# Fitting a minibinder to the strands and loops of MutM

How can one small protein satisfy exposed backbone, greasy side chains and scattered charges of both signs? That is the problem posed by this site on MutM, a DNA repair enzyme from Thermus. Covering nonpolar surface is generally favorable, but polar groups that lose their water need new partners.

The target sequence: MVVHLGMTGGFRLEKTPHTRAEFLLEDGVLHFHDPRRFGRIWVVERGAYGEIPLLARLGPEPLSPEFRPEAFLLGLRRSRKPLKALLLDQTLAAGVGNIYADEALFRAGLSPFRLGREVSEEEALRLFQALREVLAEAVALGGSTLSDRTYQQPDGLPGGFQKRHAVYGRTGLPCPRCGAPIAKGVVAGRGTHYCPRCQR

The 74-residue starting binder: QRFRLPPGESVIFVKGRRTLTIGRPLRERGLVILRIRLRRGRRSVEFLVLIPDLPDADRRTQDTAQVFAELFAR

Modelled complex:
């Protein structure tokens, strides 16, 4: 489903005088509140965003069947951008954030600063697999868990995956693979955690 | 009971067989694009929320994420 909020659109959990649509979900009812009526709603099949030009460039989610190694390898290896920037730009793989990008690059043994066109097919395939593994592990370990409260601050969340970070938030601490101090740099305006020895 | 969507980060909430994924906001062509997926087992629904990139876009992005997180908590 695609929802353009317009100037006044927003979601609410309760009906309002300006409720323009209702989404009946298994988790409950979601109300689209839009006093000025400038919002728009499209119902599309998941991944069928080509009919909406602004969305045609969004990549597949890494845990979905649409995430294919051939397309990822091609898109990554044609680019002059650093690998971390490519993971964050959403055109190769949607839904990858700063934490998961750092953890995936560590798992793949690849420097976040390397350019996409400079990696081999084997290296790009390792990164593809590492992305899937990191995200699958985060889901299996509870990610950002709600087990003792409905919502928690992301930087303080007690999720199981946070306790298993290899590099993220571990600047100066020993790399779990080789013992070298974890470094922190900047890629695409983001703090970037990596092992300077393991990640080439 | 409020959470803050960390800048430039995706968040995954898990509760049994249910997941809520809030993707990293993407700024493109005058829009903030926020991908939200609610999954239960093999079934999922996905929302692509398009927010005009105006001075209130960050607040509206946070408000949107908050409503979905509250829905998920129910």
């Amino acid at each position: 489903m695609v929802v353009h909020l317009g100037m006044t659109g927003g979601f609410r959990l309760e009906k309002t005088p300006h409720t323009r649509a209702e989404f009946l979900l298994e988790d409950g009812v979601l109300h689209f509140h839009d006093p000025r009526r400038f919002g728009r709603i499209w119902v599309v099949e998941r991944g069928a965003y080509g009919e909406i030009p602004l969305l045609a460039r969004l990549g597949p989610e890494p845990l979905s069947p649409e995430f294919r190694p051939e397309a990822f390898l091609l898109g990554l290896r044609r680019s002059r951008k650093p690998l971390k920037a490519l993971l964050l730009d959403q055109t190769l793989a949607a839904g990858v954030g700063n934490i998961y990008a750092d953890e995936a690059l560590f798992r793949a043994g690849l420097s976040p600063f390397r350019l996409g066109r400079e990696v081999s097919e084997e290296e790009a395939l390792r990164l593809f697999q590492a992305l899937r593994e990191v995200l699958a592990e985060a889901v299996a370990l509870g990610g950002s868990t709600l087990s003792d409260r409905t919502y928690q601050q992301p930087d303080g969340l007690p999720g199981g995956f946070q306790k298993r970070h290899a590099v993220y938030g571990r600047t100066g601490l020993p790399c779990p693979r080789c013992g070298a101090p974890i470094a922190k740099g900047v890629v695409a305006g983001r703090g970037t955690h990596y092992c300077p020895r393991c990640q080439r | 009971q409020r959470f803050r969507l960390p800048p430039g980060e995706s968040v995954i909430f898990v509760k049994g067989r249910r997941t809520l994924t809030i993707g990293r906001p993407l700024r493109e062509r005058g829009l903030v694009i926020l991908r939200i997926r609610l999954r239960r087992g093999r079934r999922s629904v996905e929302f692509l929320v398009l927010i005009p990139d105006l001075p209130d876009a960050d607040r509206r992005t946070q408000d949107t994420a908050q409503v979905f997180a509250e829905l998920f908590a129910r």

All structures and binding effects here are computed, and none has been checked by experiment. Initially, binder residues 46 to 50 pair with the target's first strand, while the binder's helix lies across target Phe11 and Leu13. Each variant is compared with the parent, the best design so far, and its changes carry forward only if it becomes the new parent.

## P6R+V14I+R37E

Binder Pro6 has no stable partner, Val14 rests against target Val139 and Gly142, and binder Arg37 pairs with target Glu61 near the like-charged Arg46. With all three changed, predicted binding stays about the same.

Ile14 forms backbone hydrogen bonds with target Tyr151 and Gln153, and Glu37 pairs with target Arg46, but Arg6 approaches the target's positive Arg149. Gains and costs may cancel.

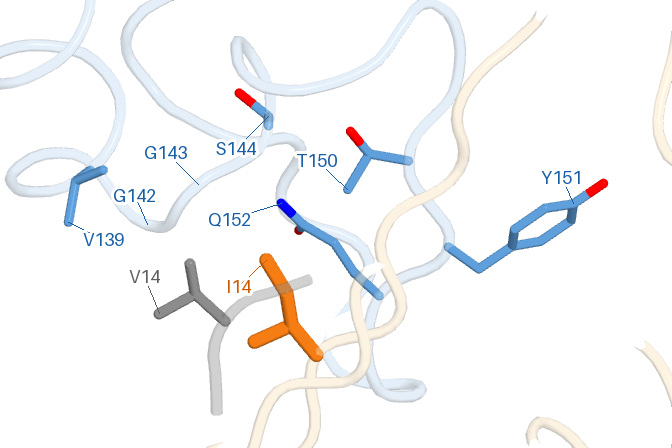
V14I, with the old side chain in gray, the new one in orange, and target residues including Val139 and Tyr151 in blue. Only one of the repeated predictions is pictured each time, with dashes for its possible hydrogen bonds; the description keeps to bonds found in a majority of the models.

## K15R+R24Y+E28H

Binder Lys15 and Glu28 lack steady contacts, while Arg24, in a loop, touches target Leu88 near the positive Arg190. This variant is predicted to bind more tightly and becomes the parent.

The binder shifts, laying Tyr24 against target Gly95 through Gly97 and Tyr100, with hydrogen bonds to the glycine backbones. His28 meets target Leu58 and Gln90, and Arg15 grazes target Thr150. Better packing and less repulsion may both help, but no single change can be credited.

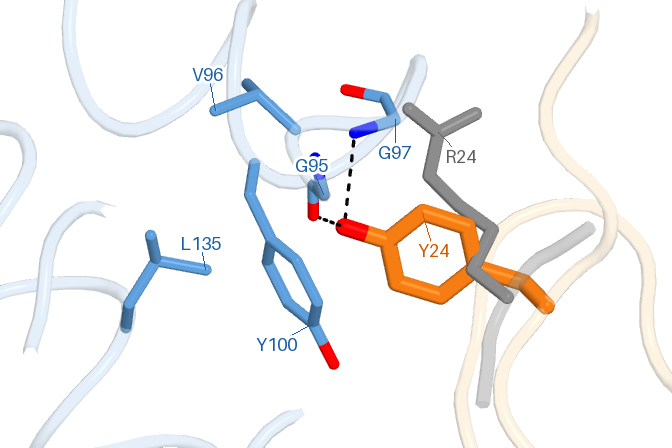
R24Y near target Gly95, Gly97 and Tyr100, with the old binder superimposed on the new pose.

## Y24T

Threonine replaces the binder ring lying along target Gly95 through Gly97 and Tyr100. The predicted affinity hardly moves.

Thr24 only brushes the glycines, while binder Arg29 and Leu31 gain contacts with target Pro53 and Leu54. The ring seems dispensable in this parent, perhaps because these contacts compensate.

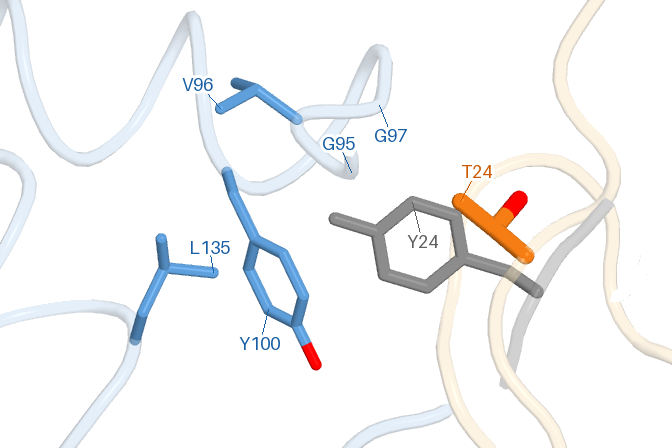
Y24T beside target Gly95, Gly97 and Tyr100.

## R43Y

Binder Arg43, on the pairing strand, forms a salt bridge with target Glu26. Tyrosine here leaves modeled binding essentially unchanged.

Tyr43 finds no lasting partner, and binder Arg74 gains a bridge to target Glu14. The lost bridge may be worth little or be offset elsewhere.

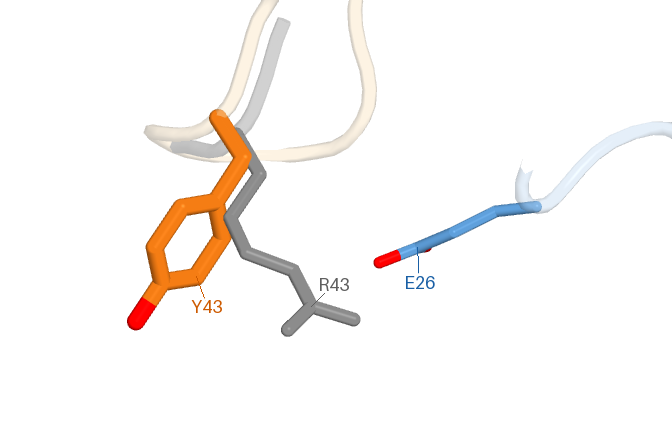
R43Y and target Glu26.

## V14H+L26K+E70V

Binder Val14 shares a backbone hydrogen bond with target Leu146, Leu26 lies against target Gln90 and Gly95, and helix residue Glu70 skims target Leu13 and Tyr151. The variant is predicted to bind far more weakly.

It cannot be placed reliably on the target, so contacts offer no explanation. Putting polar groups at two nonpolar positions could be costly, but the changes cannot be separated.

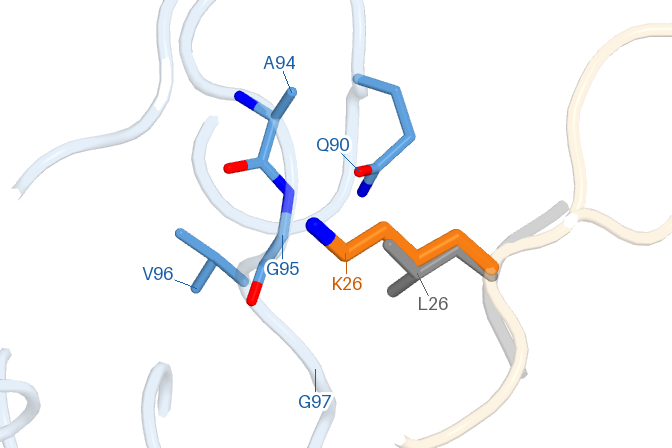
L26K near target Gln90 and Gly95, with the variant superimposed on the parent's pose.

## F13H

Phe13, on the binder's first strand, leans on target Tyr151. The histidine variant is expected to bind about as well as the parent.

His13 only grazes target Leu146, and binder Tyr24 loses some contacts. The phenyl ring's packing apparently contributes little here.

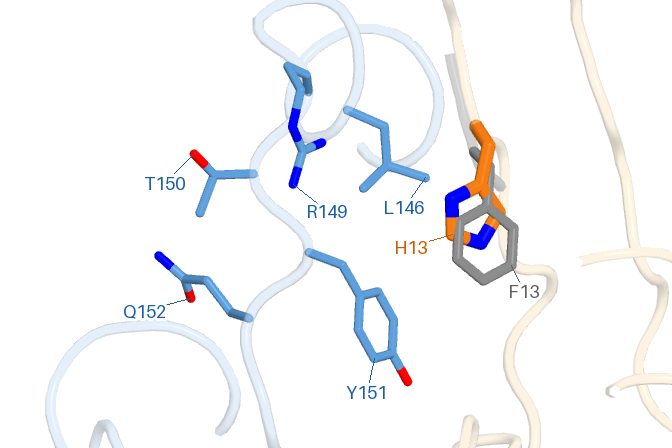
F13H near target Leu146 and Tyr151.

## L50Y

Binder Leu50 pairs with the backbone of target Val3 and Leu5, its side chain nestling against target Val2, His4 and Leu55. With tyrosine, the design is predicted to bind more weakly.

The backbone bonds survive, but Tyr50 touches target Ile52 instead of Leu55. The binder shifts and its Tyr24 loses contact with target Tyr100, suggesting that the ring is too bulky for the original fit.

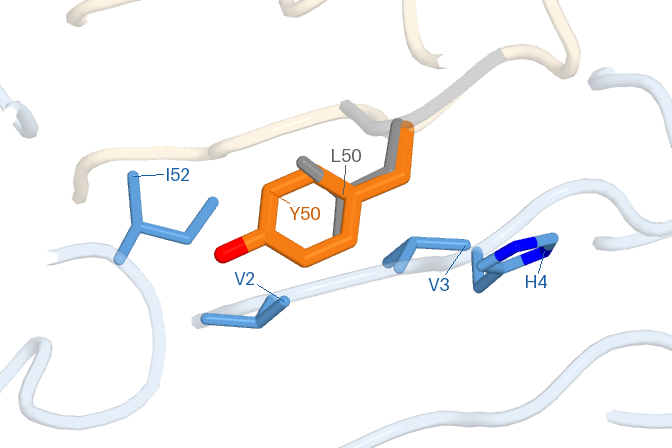
L50Y among target Val2, His4 and Ile52, with the old binder superimposed on the new pose.

## V67T

Val67, on the binder's helix, covers target Phe11, Arg12 and Leu13. Threonine makes no clear difference to predicted binding.

Similar in shape to valine, Thr67 keeps those contacts and hydrogen-bonds to the backbone of target Phe11. That bond may merely repay the cost of taking the hydroxyl out of water.

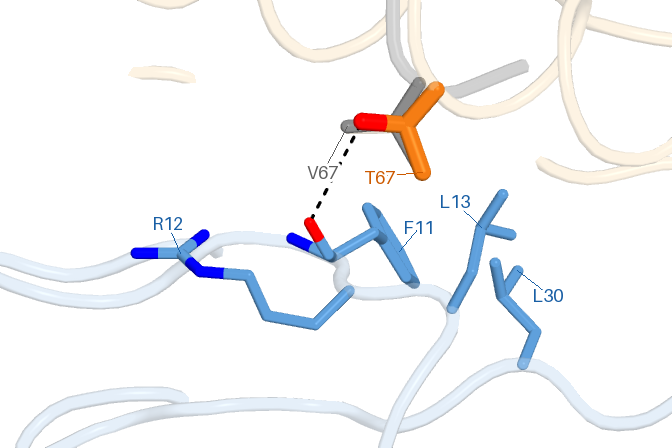
V67T against target Phe11, Arg12 and Leu13.

## L48D

Binder Leu48 pairs with the backbone of target Met1 and Val3 and sits among target Val2, Tyr49 and Leu55. The aspartate variant is predicted to bind more weakly.

Asp48 retains the pairing but loses target Tyr49 and Leu55. A short, charged side chain probably covers this greasy patch poorly and is costly to bury.

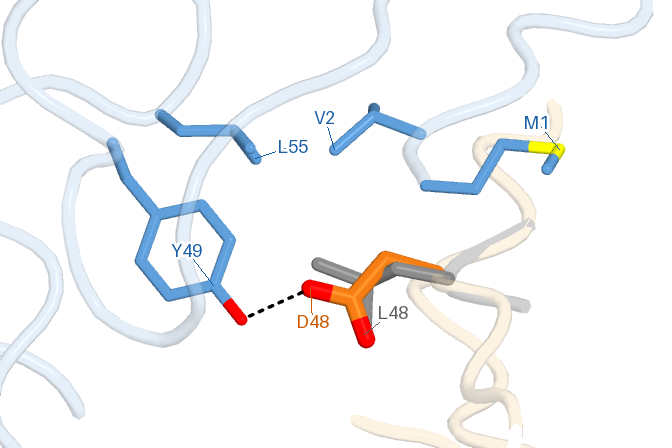
L48D with target Val2, Tyr49 and Leu55.

## I12T

Ile12, on the binder's first strand, touches target Gly142. Tighter binding is predicted with threonine, and this variant becomes the parent.

Thr12 hydrogen-bonds to target Ser147 and pairs with the backbone of target Arg149 and Tyr151, while binder Glu9 reaches target Asp148 and Arg149. Threonine likely suits this spot because it keeps a strand-favoring branched shape while offering a hydroxyl to a polar neighbor.

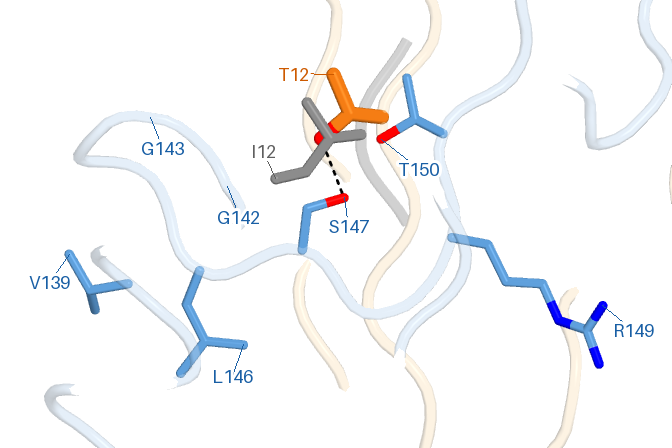
I12T near target Gly142, Ser147 and Arg149.

## V67T with Thr12 in place

In the new parent, binder Val67 still covers target Phe11 through Leu13. Computed binding is about level after the change.

Thr67 again bonds to the backbone of target Phe11, so an added hydrogen bond need not mean a net gain.

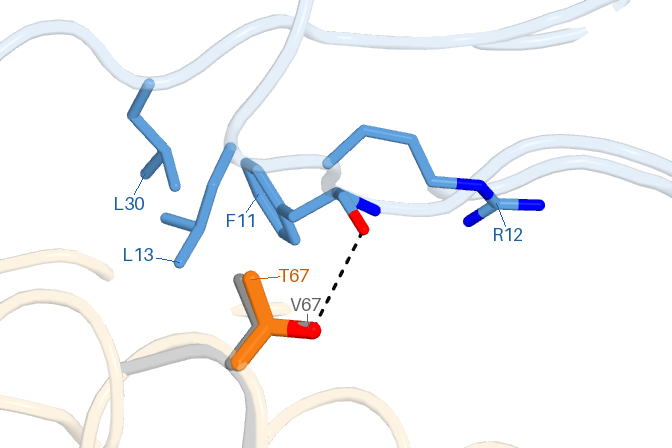
V67T beside target Phe11, Leu13 and Leu30.

## R39Y

Arg39, on the binder's fourth strand, makes only glancing contact with target Thr145. The tyrosine variant roughly matches the parent in predicted affinity.

Tyr39 touches the same residue just as lightly, suggesting a peripheral position.

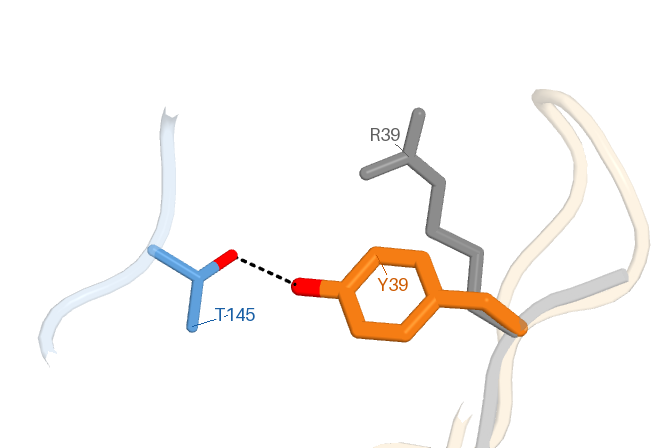
R39Y and target Thr145.

## G8D

Gly8, in a binder loop, scarcely reaches target Ile99 and Asp148. With aspartate, the variant is predicted to bind more tightly and takes over as parent.

Asp8 hydrogen-bonds to target Asn98 and Tyr168, rests against target Ile99, and forms a salt bridge with target Arg190. Although some neighboring contacts fade, the carboxylate appears well matched to this cluster of donors and positive charge.

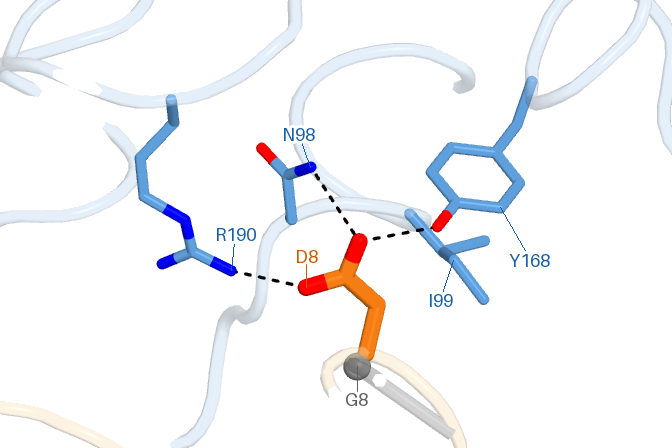
G8D among target Asn98, Ile99, Tyr168 and Arg190.

## V67T with Asp8 in place

Binder Val67 remains against target Phe11 through Leu13 in this parent. Substituting threonine is again neutral for predicted binding.

Thr67 keeps the packing, this time without the hydrogen bond. Shape seems to matter more here than the hydroxyl.

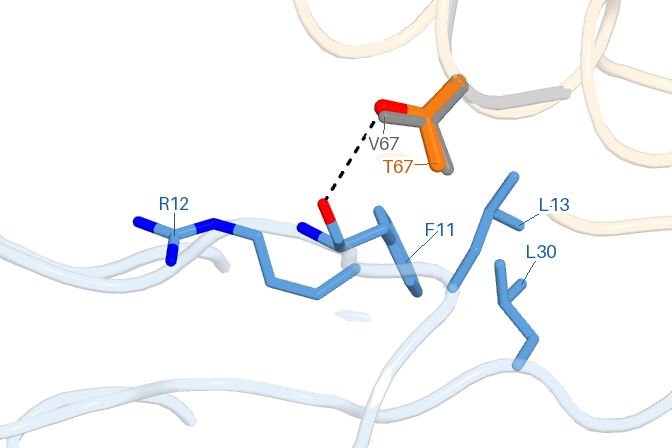
V67T facing target Phe11, Arg12 and Leu13.

## Y24R

Binder Tyr24 bonds to the backbone of target Gly95 and touches target Gly97 and Tyr100. Restoring the original arginine gives a variant predicted to bind more weakly.

Arg24 still meets target Tyr100 and gains a salt bridge to target Asp148, but leaves the glycines. Since threonine was tolerated in an earlier parent, the cost may come from arginine's length and charge more than from losing the ring.

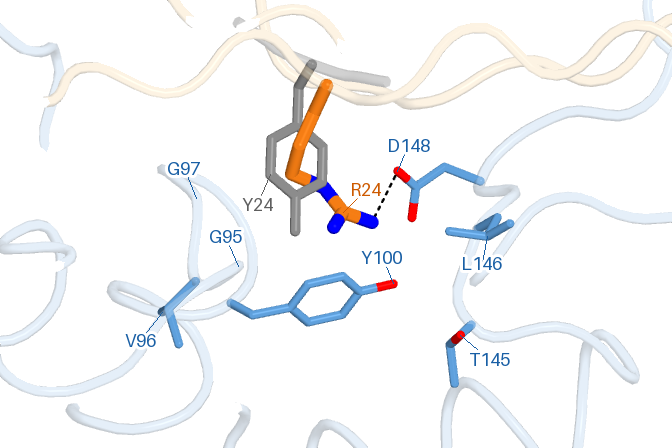
Y24R near target Gly95, Tyr100 and Asp148.

## T61I

Thr61, on the binder's helix, has no persistent contact with the target. Predicted binding is much the same with isoleucine.

Ile61 also finds no partner, so its extra nonpolar surface presumably has nothing to cover.

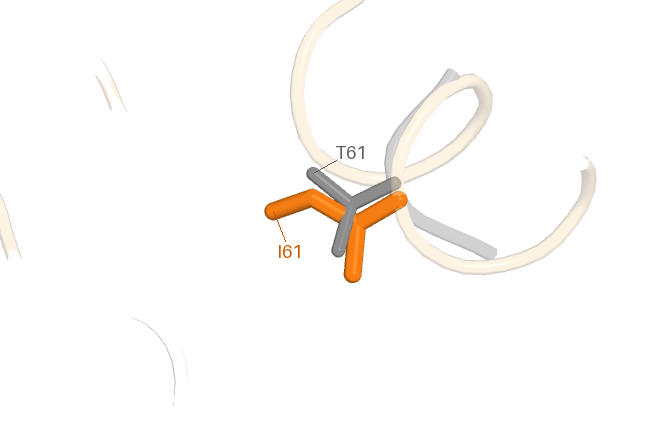
T61I, with no target residue near enough to show.

## What MutM wants from a binder

The best design carries G8D+I12T+K15R+R24Y+E28H and is predicted to bind far more tightly than the starting binder.

Its sequence: QRFRLPPDESVTFVRGRRTLTIGYPLRHRGLVILRIRLRRGRRSVEFLVLIPDLPDADRRTQDTAQVFAELFAR

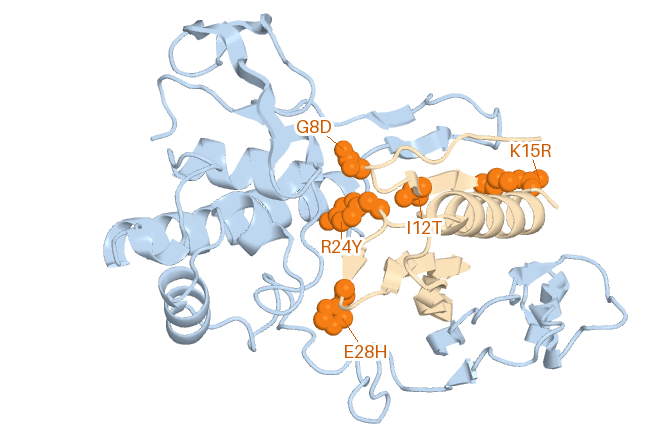
The final complex, with the target in pale blue, the binder in pale orange, and side chains that differ from the start as orange spheres.

The predictions favor a binder strand paired with target Met1 through Leu5, with leucine-like side chains at binder positions 48 and 50. Alongside it, binder Phe47, Val49, Val67, Phe68 and Leu71 cover the nonpolar face around target Phe11, although of these only position 67 is varied, and it accepts threonine.

On the polar side, the models prefer a small hydroxyl at binder position 12 for target Ser147, and a carboxylate at position 8 for target Asn98, Tyr168 and Arg190. An uncharged residue appears to suit binder position 24.

The predictions disfavor aspartate at binder position 48, tyrosine at 50, arginine at 24 and the combination V14H+L26K+E70V. Overall, they reward polar groups where the target offers matching partners, and well-fitted nonpolar side chains where its surface is greasy.